# Fitting an antibody to a cupin domain

How should an antibody cover a patch where greasy side chains sit beside charged ones? On the (S)-ureidoglycine aminohydrolase cupin domain-containing protein from a Gammaproteobacteria bacterium, aromatic rings on β-strands lie among acidic and polar groups. Burying the rings is generally favorable, but polar groups stripped of water need new partners.

Target sequence: MVNNTGFLKTTVNANEYEPFMIGDKQAGEVHWLGTTNSSDLPTFSGLWRCEPMKFDYEFPGDEYIHVLEGSLLIETETENYNLNKGDVVLFHKGIKSVWTIKSSFKKFFVIDNC

Starting antibody Fv: VH: QVQLQESGPGLVKPSETLSLTCTVSGFLERMDKYHWVRQAPGKGLEWLGVIMIGLKPKYNTPFTSRLTISVDTSKNQFSLKLSSVTAADTAVYYCARTFIFGWEHWGQGTLVTVSS VL: EIVLTQSPDFQSVTPKEKVTITCRASQSVSSNLHWYQQKPDQSPKLLIKHASTLESGIPSRFSGSGSGTDFTLTINSLEAEDAATYYCQQTNSKPYTFGQGTKLEIK

Structure prediction before any mutation:
């Protein structure tokens, strides 16, 4: 929900999700907290969830991830990263990766400079 | 298969408002960009502006006072209104969608003639 | 505003020739430069995105190169169906801008 009062709230237990698409392929579901444009490039934030699957993902912005549930393997050109519940990480814009969702997964994310 | 389709009157009188709608197959995505571009007869392409869901539109400089771009997520549509038109606004108007992951779709275009 | 200047404005070419079209930006656009083909009475079609990435379904005779301010679209072994107007576009900063176009005709 976009709110002009400077306050936006959701909860990690939110149930209203919409499909998240990469091209014609659905890659999980998203629950948006908000979209802001304090710079020339927008910032997106919300919750994302996904059942086990594998897909390519090039980071469209600087993405902060807080893993709320499950496990995710992110393979990049240089290293592989295993993300588990409680992890907080940052991936920079433009990194090409392959995501493998290992178990029912949920994260809070902020994608900056998109 | 048609992914984007422009619709609206093909003839608009001078000083009136040109109004067009683009209908997108599927649904509108928050991270994608929705553009209007026009092409006057025999001329090149001119970017008019862009909108993203939840953000204010951005307009090409000459149009900031006359152009309104809006989005209606419930109808999977985005729209253009260009006020105070003159013959110089006669053009083919295209809508376009750029996906955050690099894909791009264009409508077929619709000719709008500004004539009394 | 970033001005894109294409060269040449017009070229009459023989099939199977190599064709080179240039686009110069008035300031750096990094790799945020794209190439479009437009045939008469058709909408523009994206050929090359981000300077050098070939769009899906586009024949491999098309290629792009460059970064910063100087960019090139190359058509190796021109075919008759390639007669069209070609535009470069930058998306590095708003307002997005197009080059003036390069019209290719078949001799």
């Amino acid at each position: 929900m976009v709110n002009n009062t400077g306050f936006l709230k959701t909860t990690v237990n939110a149930n209203e999700y919409e499909p998240f698409m990469i091209g014609d392929k659905q890659a999980g579901e998203v629950h948006w907290l908000g979209t802001t444009n304090s710079s020339d490039l927008p910032t997106f934030s919300g919750l994302w969830r996904c059942e086990p699957m594998k897909f390519d993902y090039e980071f469209p912005g600087d993405e902060y991830i807080h893993v709320l549930e499950g496990s995710l393997l992110i393979e990049t050109e240089t290293e592989n990263y295993n993300l588990n519940k409680g992890d907080v990480v940052l991936f920079h814009k433009g990194i090409k990766s392959v995501w493998t969702i290992k178990s029912s997964f949920k994260k809070f994310f902020v994608i900056d400079n998109c | 298969q048609v992914q984007l389709q422009e619709s609206g009157p093909g003839l608009v009188k001078p000083s009136e408002t040109l109004s067009l709608t683009c209908t997108v197959s599927g649904f509108l995505e928050r991270m994608d960009k929705y553009h209007w571009v026009r092409q006057a007869p025999g001329k090149g392409l001119e970017w008019l502006g862009v909108i993203m869901i939840g953000l204010k539109p951005k307009y090409n400089t000459p149009f900031t006072s006359r152009l309104t771009i809006s989005v209606d997520t419930s109808k999977n549509q985005f729209s253009l209104k260009l006020s105070s038109v003159t013959a110089a606004d006669t053009a083919v108007y295209y809508c376009a969608r750029t996906f955050i992951f690099g894909w791009e779709h264009w409508g077929q275009g619709t000719l709008v003639t500004v004539s009394s | 505003e970033i001005v894109l200047t294409q060269s040449p404005d017009f070229q009459s070419v023989t099939p199977k020739e190599k064709v080179t079209i240039t686009c110069r930006a008035s300031q750096s656009v990094s790799s945020n430069l794209h190439w479009y083909q437009q045939k008469p009475d058709q909408s523009p079609k994206l050929l090359i995105k981000h300077a050098s990435t070939l769009e899906s379904g586009i024949p491999s005779r098309f290629s792009g190169s460059g970064s910063g301010t100087d960019f090139t679209l190359t058509i190796n072994s021109l075919e008759a169906e390639d007669a069209a107007t070609y535009y470069c576009q930058q998306t590095n900063s708003k307002p997005y801008t197009f080059g003036q176009g390069t019209k290719l005709e078949i001799k």

All structures and binding changes here are computed, and none is confirmed by measurement. Antibody residues carry H: (heavy) or L: (light), target residues have no prefix, and numbering is sequential along each chain. Each step mutates the parent sequence, the best design so far.

## Step 1: H:Glu29 to Ile, H:Trp103 to Ile

H:Glu29 rests on Met21 near the like-charged Glu18, and H:Trp103 covers Gly23. For binding, two isoleucines are predicted to be strongly detrimental, so the parent sequence stays. No reliable pose emerges to explain why.

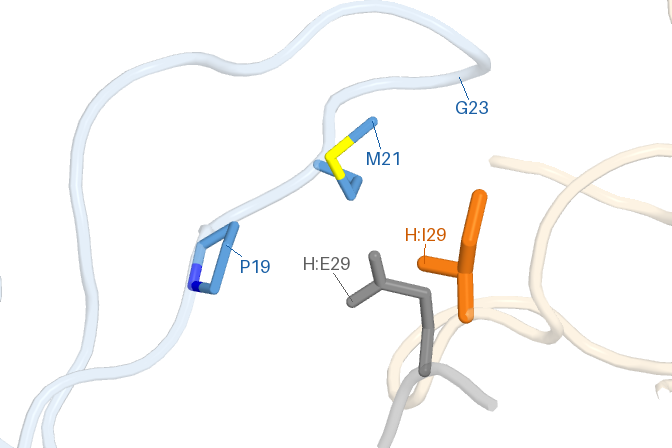
H:Glu29 to Ile, with the old side chain gray, the new one orange, and target residues Pro19, Met21 and Gly23 blue. Only one of the repeated predictions is pictured each time, with dashes for its possible hydrogen bonds; the text goes by what most predictions agree on, which may be fewer bonds.

## Step 2: H:Met31 to Trp, H:Phe101 to Tyr

H:Met31 nestles among Phe20, Trp32, Phe44, Pro60 and Ile111, while H:Phe101 meets Phe20, Ile22, Tyr57 and Pro60. The pair appears detrimental to modelled binding. The pose is uncertain, but tryptophan may overfill methionine's pocket.

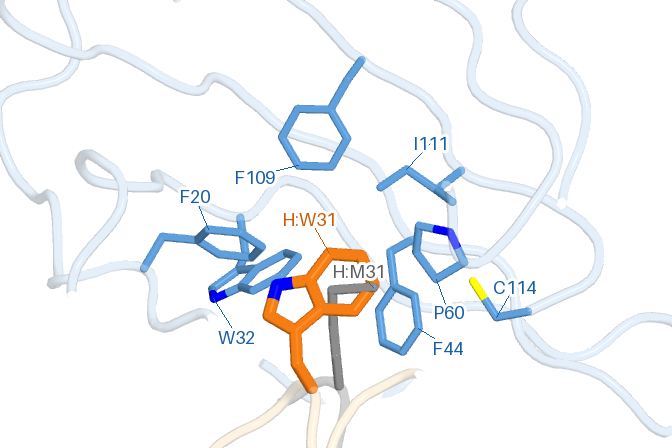
H:Met31 to Trp among Phe20, Trp32 and Phe44.

## Step 3: H:Leu55 to Asn, H:Phe101 to Ile

H:Leu55 lies along Thr35, Thr36, Asn37 and Pro42, and H:Phe101 sits in the patch around Tyr57. The computed result is weaker binding. The antibody shifts: asparagine keeps only Asn37, isoleucine finds no steady partner, and H:Arg30 loses Thr35 and Phe44. These combined losses probably explain the drop.

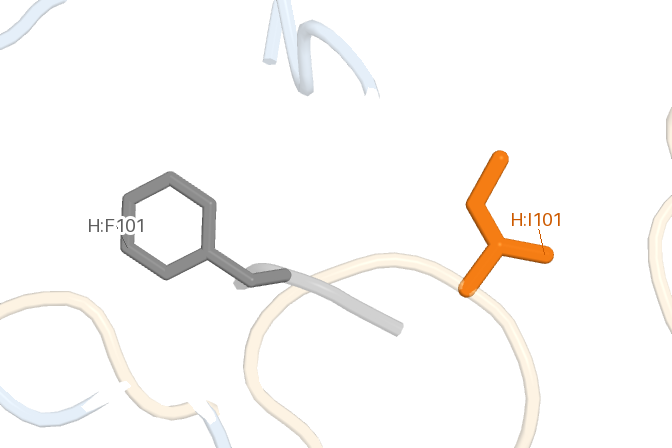
H:Phe101 to Ile, with the old binder overlaid on the new pose.

## Step 4: H:Glu29 to Asp, H:Gly54 to Asn

H:Glu29 leans on Met21, while H:Gly54 grazes Val2 and Thr35. With both mutations, predicted affinity holds about steady, and neither is kept. Aspartate only brushes Met21, a loss perhaps offset by a new hydrogen bond between the backbones of H:Asn54 and Met1.

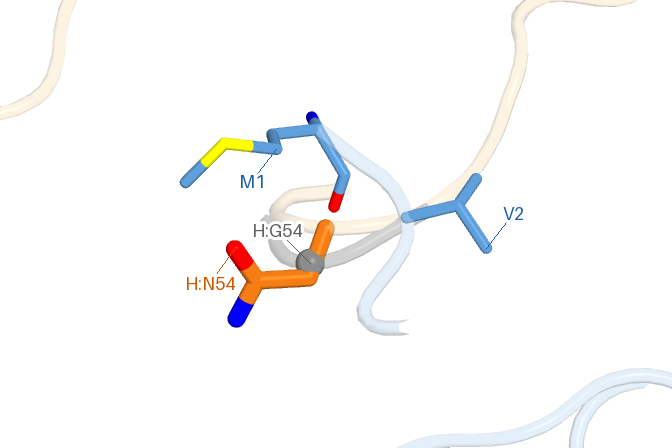
H:Gly54 to Asn beside Met1 and Val2.

## Step 5: H:Phe27 to Tyr, H:Leu55 to Phe

H:Phe27 touches Met21, and H:Leu55 covers Thr35 through Asn37 plus Pro42. The predicted effect on binding is unfavorable. Both replacements keep those contacts and H:Phe55 adds Phe44, but H:Arg30 loses its hydrogen bond to Thr35, which may outweigh the extra packing.

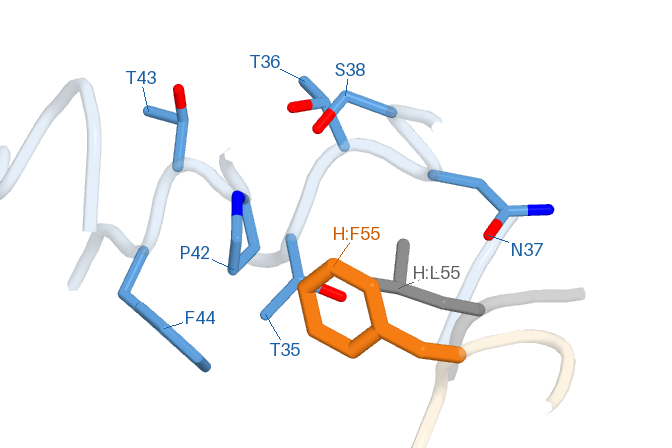
H:Leu55 to Phe near Thr35, Pro42 and Phe44.

## Step 6: H:Glu29 to Tyr, H:Arg30 to Tyr

H:Glu29 contacts Met21, while H:Arg30 lies against Trp32 and Phe44 and hydrogen-bonds to Thr35. Two tyrosines are predicted to be detrimental to binding. In a shifted pose, H:Tyr29 keeps Met21, H:Tyr30 meets Glu18 and Trp32, and H:Phe99 gains Gly23. Losing arginine's hold on Thr35 and Phe44 is a plausible cost.

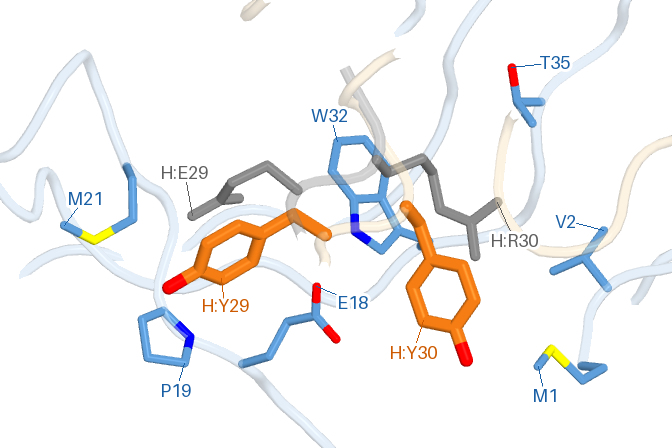
H:Glu29 to Tyr and H:Arg30 to Tyr near Glu18, Met21 and Trp32.

## Step 7: H:Met31 to Phe, H:Ile100 to Phe

H:Met31 occupies the aromatic pocket, and H:Ile100 touches Pro60 and Cys114. The pair appears severely detrimental to modelled binding. There is no dependable pose, though two rigid rings could crowd this area.

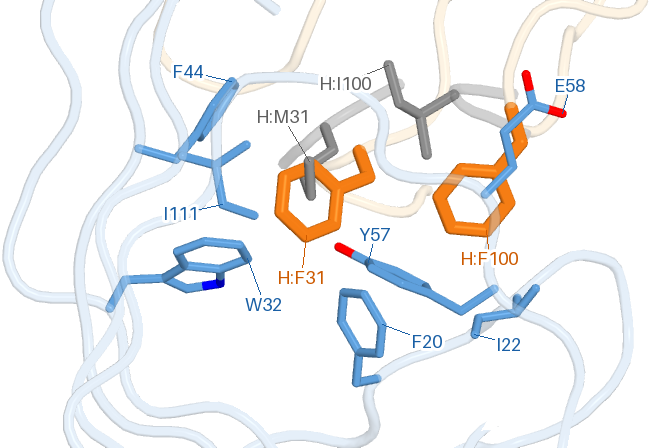
H:Met31 to Phe and H:Ile100 to Phe near Phe20, Trp32 and Tyr57.

## Step 8: H:Ile53 to Val, H:Gly54 to Asn

Both original residues skim Thr35, and H:Gly54 also brushes Val2. Computed binding is essentially unaltered, so the parent sequence stands. Valine makes no lasting contact, while asparagine touches Met1 and Val2 and hydrogen-bonds to Met1's backbone. Contacts at this chain end may be worth little.

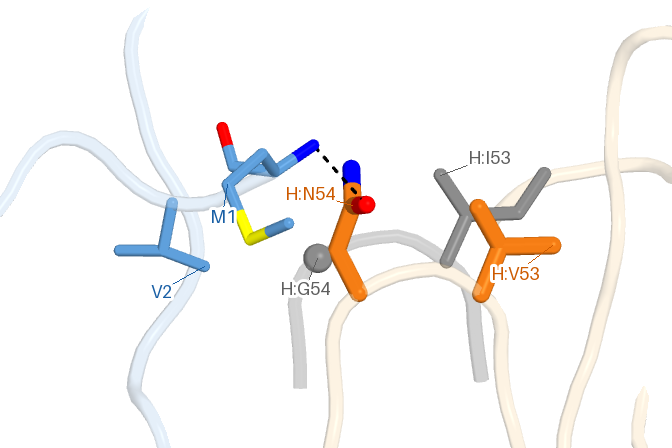
H:Ile53 to Val and H:Gly54 to Asn beside Met1 and Val2.

## Step 9: H:Glu29 to Ile, H:Arg30 to Ser

H:Glu29 sits on Met21, and H:Arg30 spans Trp32, Thr35 and Phe44. With both replaced, predicted affinity falls steeply. The pose is unresolved, but serine is probably too short to bridge arginine's partners.

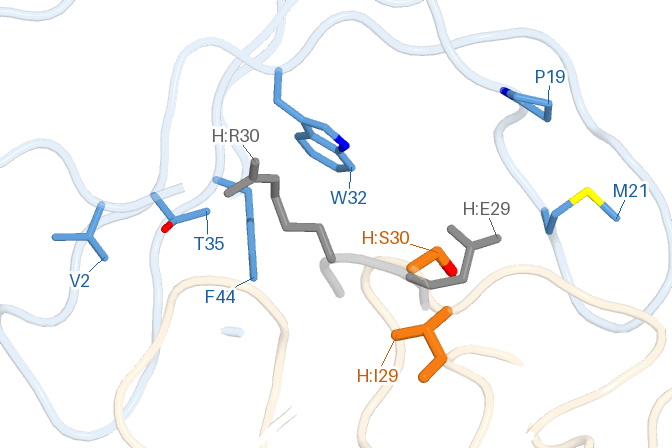
H:Glu29 to Ile and H:Arg30 to Ser near Met21, Trp32 and Thr35.

## Step 10: H:Arg30 to Pro, H:Met52 to Ile

H:Arg30 shares Phe44 with H:Met52, which also touches Pro42. The expected effect on binding is unfavorable. New contacts cannot be assigned confidently, though proline lacks arginine's reach and might distort the loop.

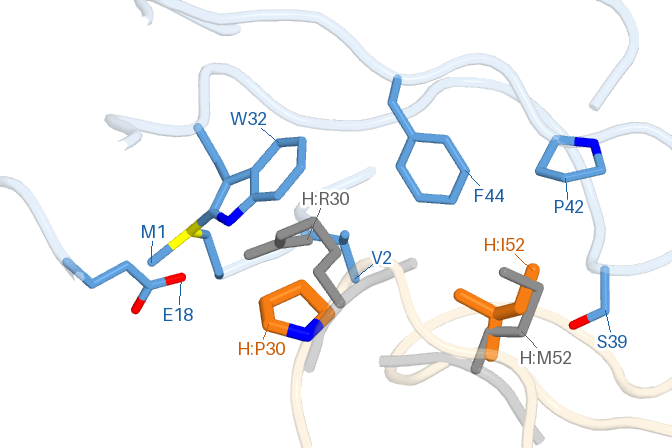
H:Arg30 to Pro and H:Met52 to Ile near Trp32, Pro42 and Phe44.

## Step 11: H:Arg30 to Asn, H:Ile53 to Asn

H:Arg30 hydrogen-bonds to Thr35, which H:Ile53 only grazes. For binding, two asparagines are predicted to be highly detrimental. No trustworthy pose results, but a short amide may be unable to replace arginine's packing against the aromatic rings.

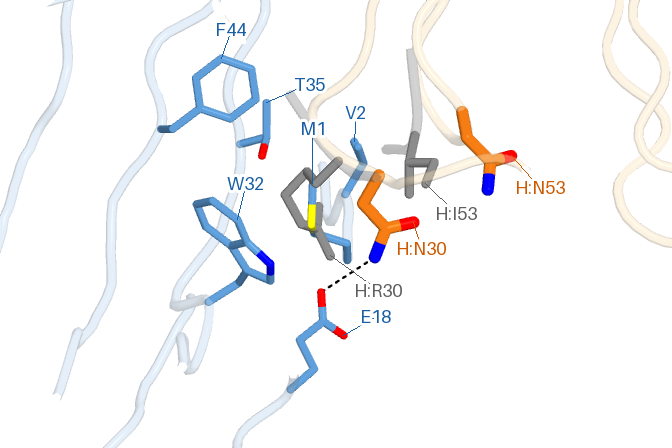
H:Arg30 to Asn and H:Ile53 to Asn near Trp32, Thr35 and Phe44.

## Step 12: H:Arg30 to Tyr, H:Trp103 to Tyr

H:Arg30 rests against Trp32 and Phe44, and H:Trp103 against Gly23. The mutations appear strongly detrimental to modelled binding. With the pose in doubt, the loss cannot be pinned on either.

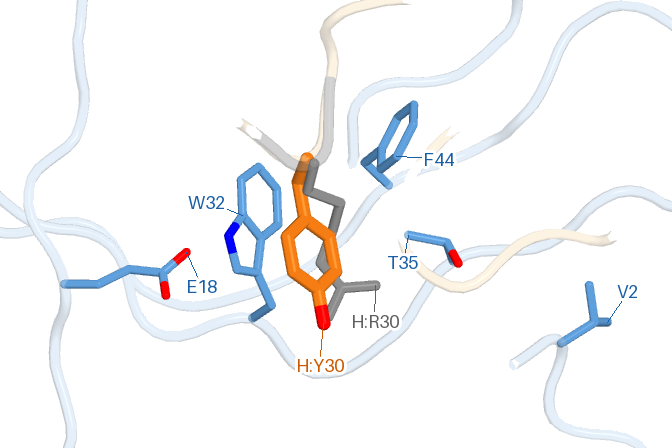
H:Arg30 to Tyr near Glu18, Trp32 and Phe44.

## Step 13: H:Phe27 to His, L:Lys94 to Ala

H:Phe27 contacts Met21, and L:Lys94 just reaches Asp40. Computed binding is about the same, and the mutations are dropped. Histidine lets go of Met21, while alanine's backbone hydrogen-bonds to Asp40, possibly an even trade.

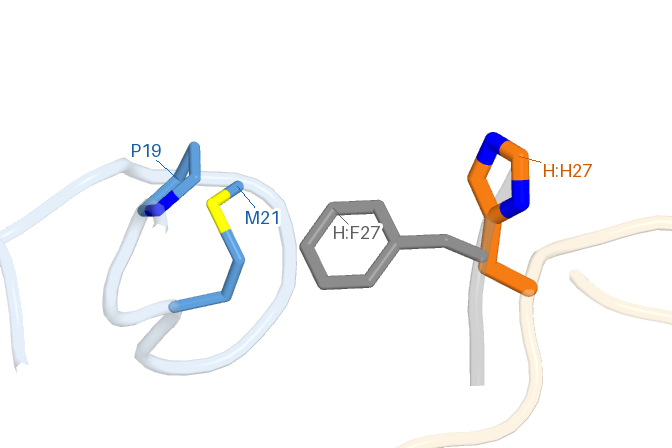
H:Phe27 to His beside Pro19 and Met21.

## Step 14: H:Leu55 to Tyr, H:Ile100 to Val

H:Leu55 lines the stretch from Thr35 to Asn37, and H:Ile100 meets Pro60 and Cys114. With these mutations, predicted affinity falls sharply. The geometry is uncertain, although tyrosine may be too bulky, or valine too short.

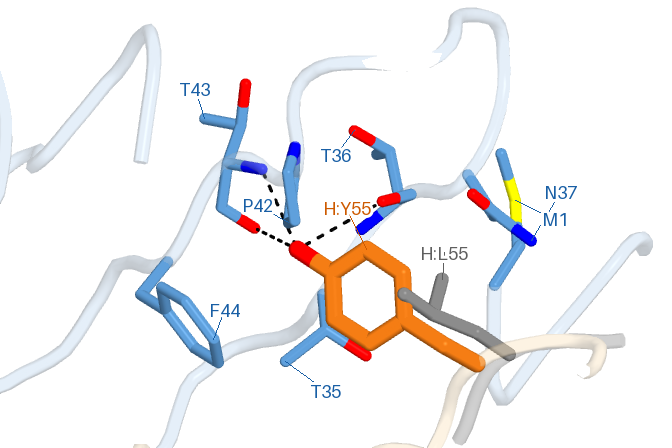
H:Leu55 to Tyr near Thr35, Asn37 and Pro42.

## Step 15: H:Glu29 to Gln, H:Gly54 to Asp

H:Glu29 touches Met21 with its charge close to Glu18, and H:Gly54 skims Val2 and Thr35. The predicted effect on binding is favorable, and this becomes the parent sequence.

Glutamine contacts Phe20 and Met21 and hydrogen-bonds to Met21's backbone, while aspartate merely brushes Met1 and Asn37. The pose shifts, and H:Phe101 trades Phe20 and Pro60 for Glu58. Glutamine plausibly removes repulsion while keeping glutamate's length, though neither mutation is tested alone.

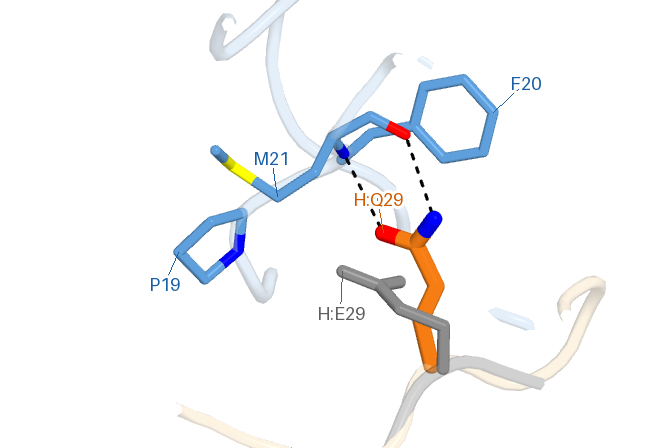
H:Glu29 to Gln beside Pro19, Phe20 and Met21.

## Step 16: H:Arg30 to Asp, H:Asp54 to Leu

In the new parent sequence, H:Arg30 lies on Trp32 and Phe44, and H:Asp54 grazes Met1 and Asn37. This pair is predicted to be very detrimental to binding. The antibody moves, leucine reaches Met1, Trp32, Thr35 and Phe44, and H:Met31 loses Pro60. H:Asp30 touches and hydrogen-bonds to Trp32 but sits near Glu18, which likely repels it.

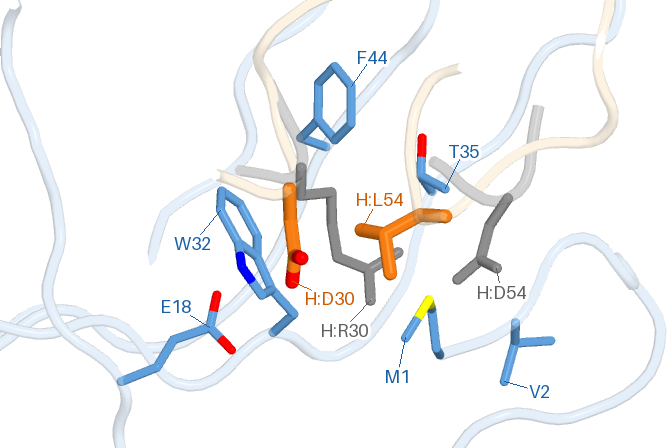
H:Arg30 to Asp and H:Asp54 to Leu near Glu18, Trp32 and Phe44.

## Step 17: H:Leu55 to Gln, H:Lys56 to Asp

H:Leu55 contacts Thr35, Asn37 and Pro42, while H:Lys56 brushes Asn37. The pair appears inconsequential for modelled binding and is not kept. Glutamine hydrogen-bonds to Thr35 and Thr36's backbone, and aspartate to Asn37. H:Phe99 gains Tyr57, but H:Arg30 loses Phe44. The new bonds may only repay the cost of displacing water.

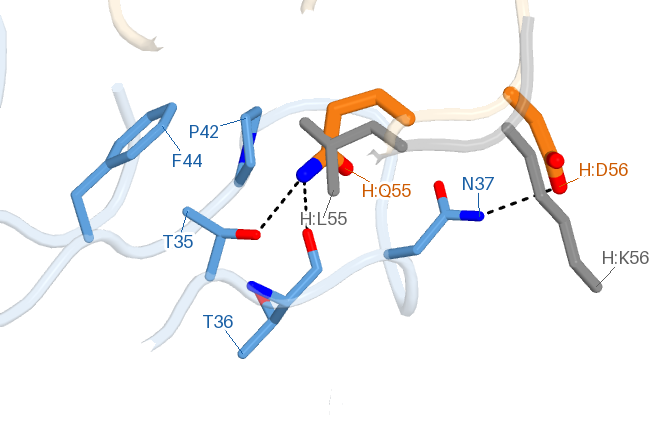
H:Leu55 to Gln and H:Lys56 to Asp along Thr35, Thr36 and Asn37.

## Step 18: H:Phe101 to Asp, H:Glu104 to Gln

H:Phe101 now rests on Glu58, and H:Glu104 has no consistent partner. The computed result is much tighter binding, and both mutations are kept.

Aspartate settles against Ile22 and Gly23, and glutamine grazes Gly23. H:Phe99 gains Pro60, H:His105 gains Asp24, and H:Lys58 hydrogen-bonds to Asp40's backbone, although H:Met31 loses Phe20. The benefit may come from the whole third heavy-chain loop seating better.

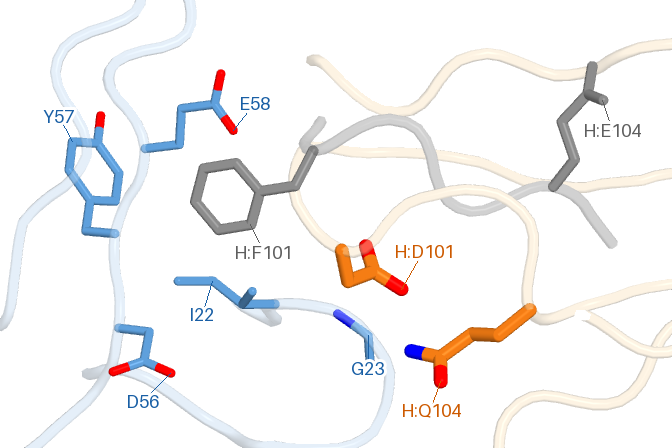
H:Phe101 to Asp and H:Glu104 to Gln near Ile22, Gly23 and Glu58.

## The resulting design

The best design carries H:Glu29 to Gln, H:Gly54 to Asp, H:Phe101 to Asp and H:Glu104 to Gln. It is predicted to bind far better than the start, with a confidently modelled interface.

Final sequence: VH: QVQLQESGPGLVKPSETLSLTCTVSGFLQRMDKYHWVRQAPGKGLEWLGVIMIDLKPKYNTPFTSRLTISVDTSKNQFSLKLSSVTAADTAVYYCARTFIDGWQHWGQGTLVTVSS VL: EIVLTQSPDFQSVTPKEKVTITCRASQSVSSNLHWYQQKPDQSPKLLIKHASTLESGIPSRFSGSGSGTDFTLTINSLEAEDAATYYCQQTNSKPYTFGQGTKLEIK

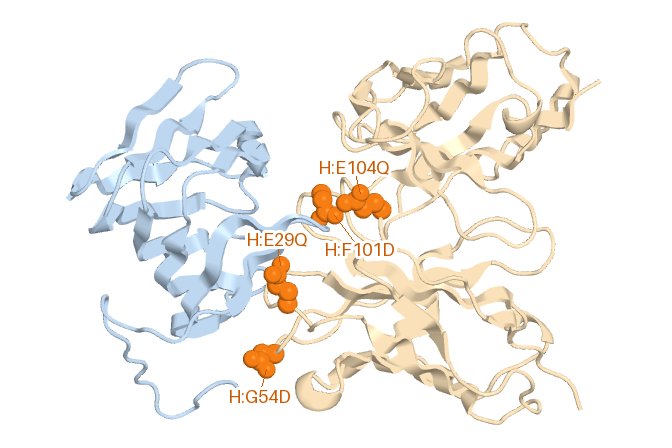
The final complex, with the target pale blue, the antibody pale orange and mutated side chains as orange spheres.

## What this target wants

The predictions favor long, flexible side chains over Trp32 and Phe44: H:Arg30, which also hydrogen-bonds to Thr35, and H:Met31, supported by H:Met52. Hydrophobic H:Phe99 and H:Ile100 cover Ile22 and Pro60, while H:Phe27 rests on Pro19 and Met21.

Around that core, they favor a neutral hydrogen-bonding side chain at H:29, leucine or glutamine at H:55, and H:Asp101 together with H:Gln104. H:Lys58 and H:His105 supply hydrogen bonds to Asp40 and Asp24, respectively.

They argue against replacing H:Arg30, putting rings at H:31 or H:55, changing H:Ile100 or H:Trp103, and placing acids near Glu18. Because every mutation comes with a partner, these position-by-position preferences remain inferences.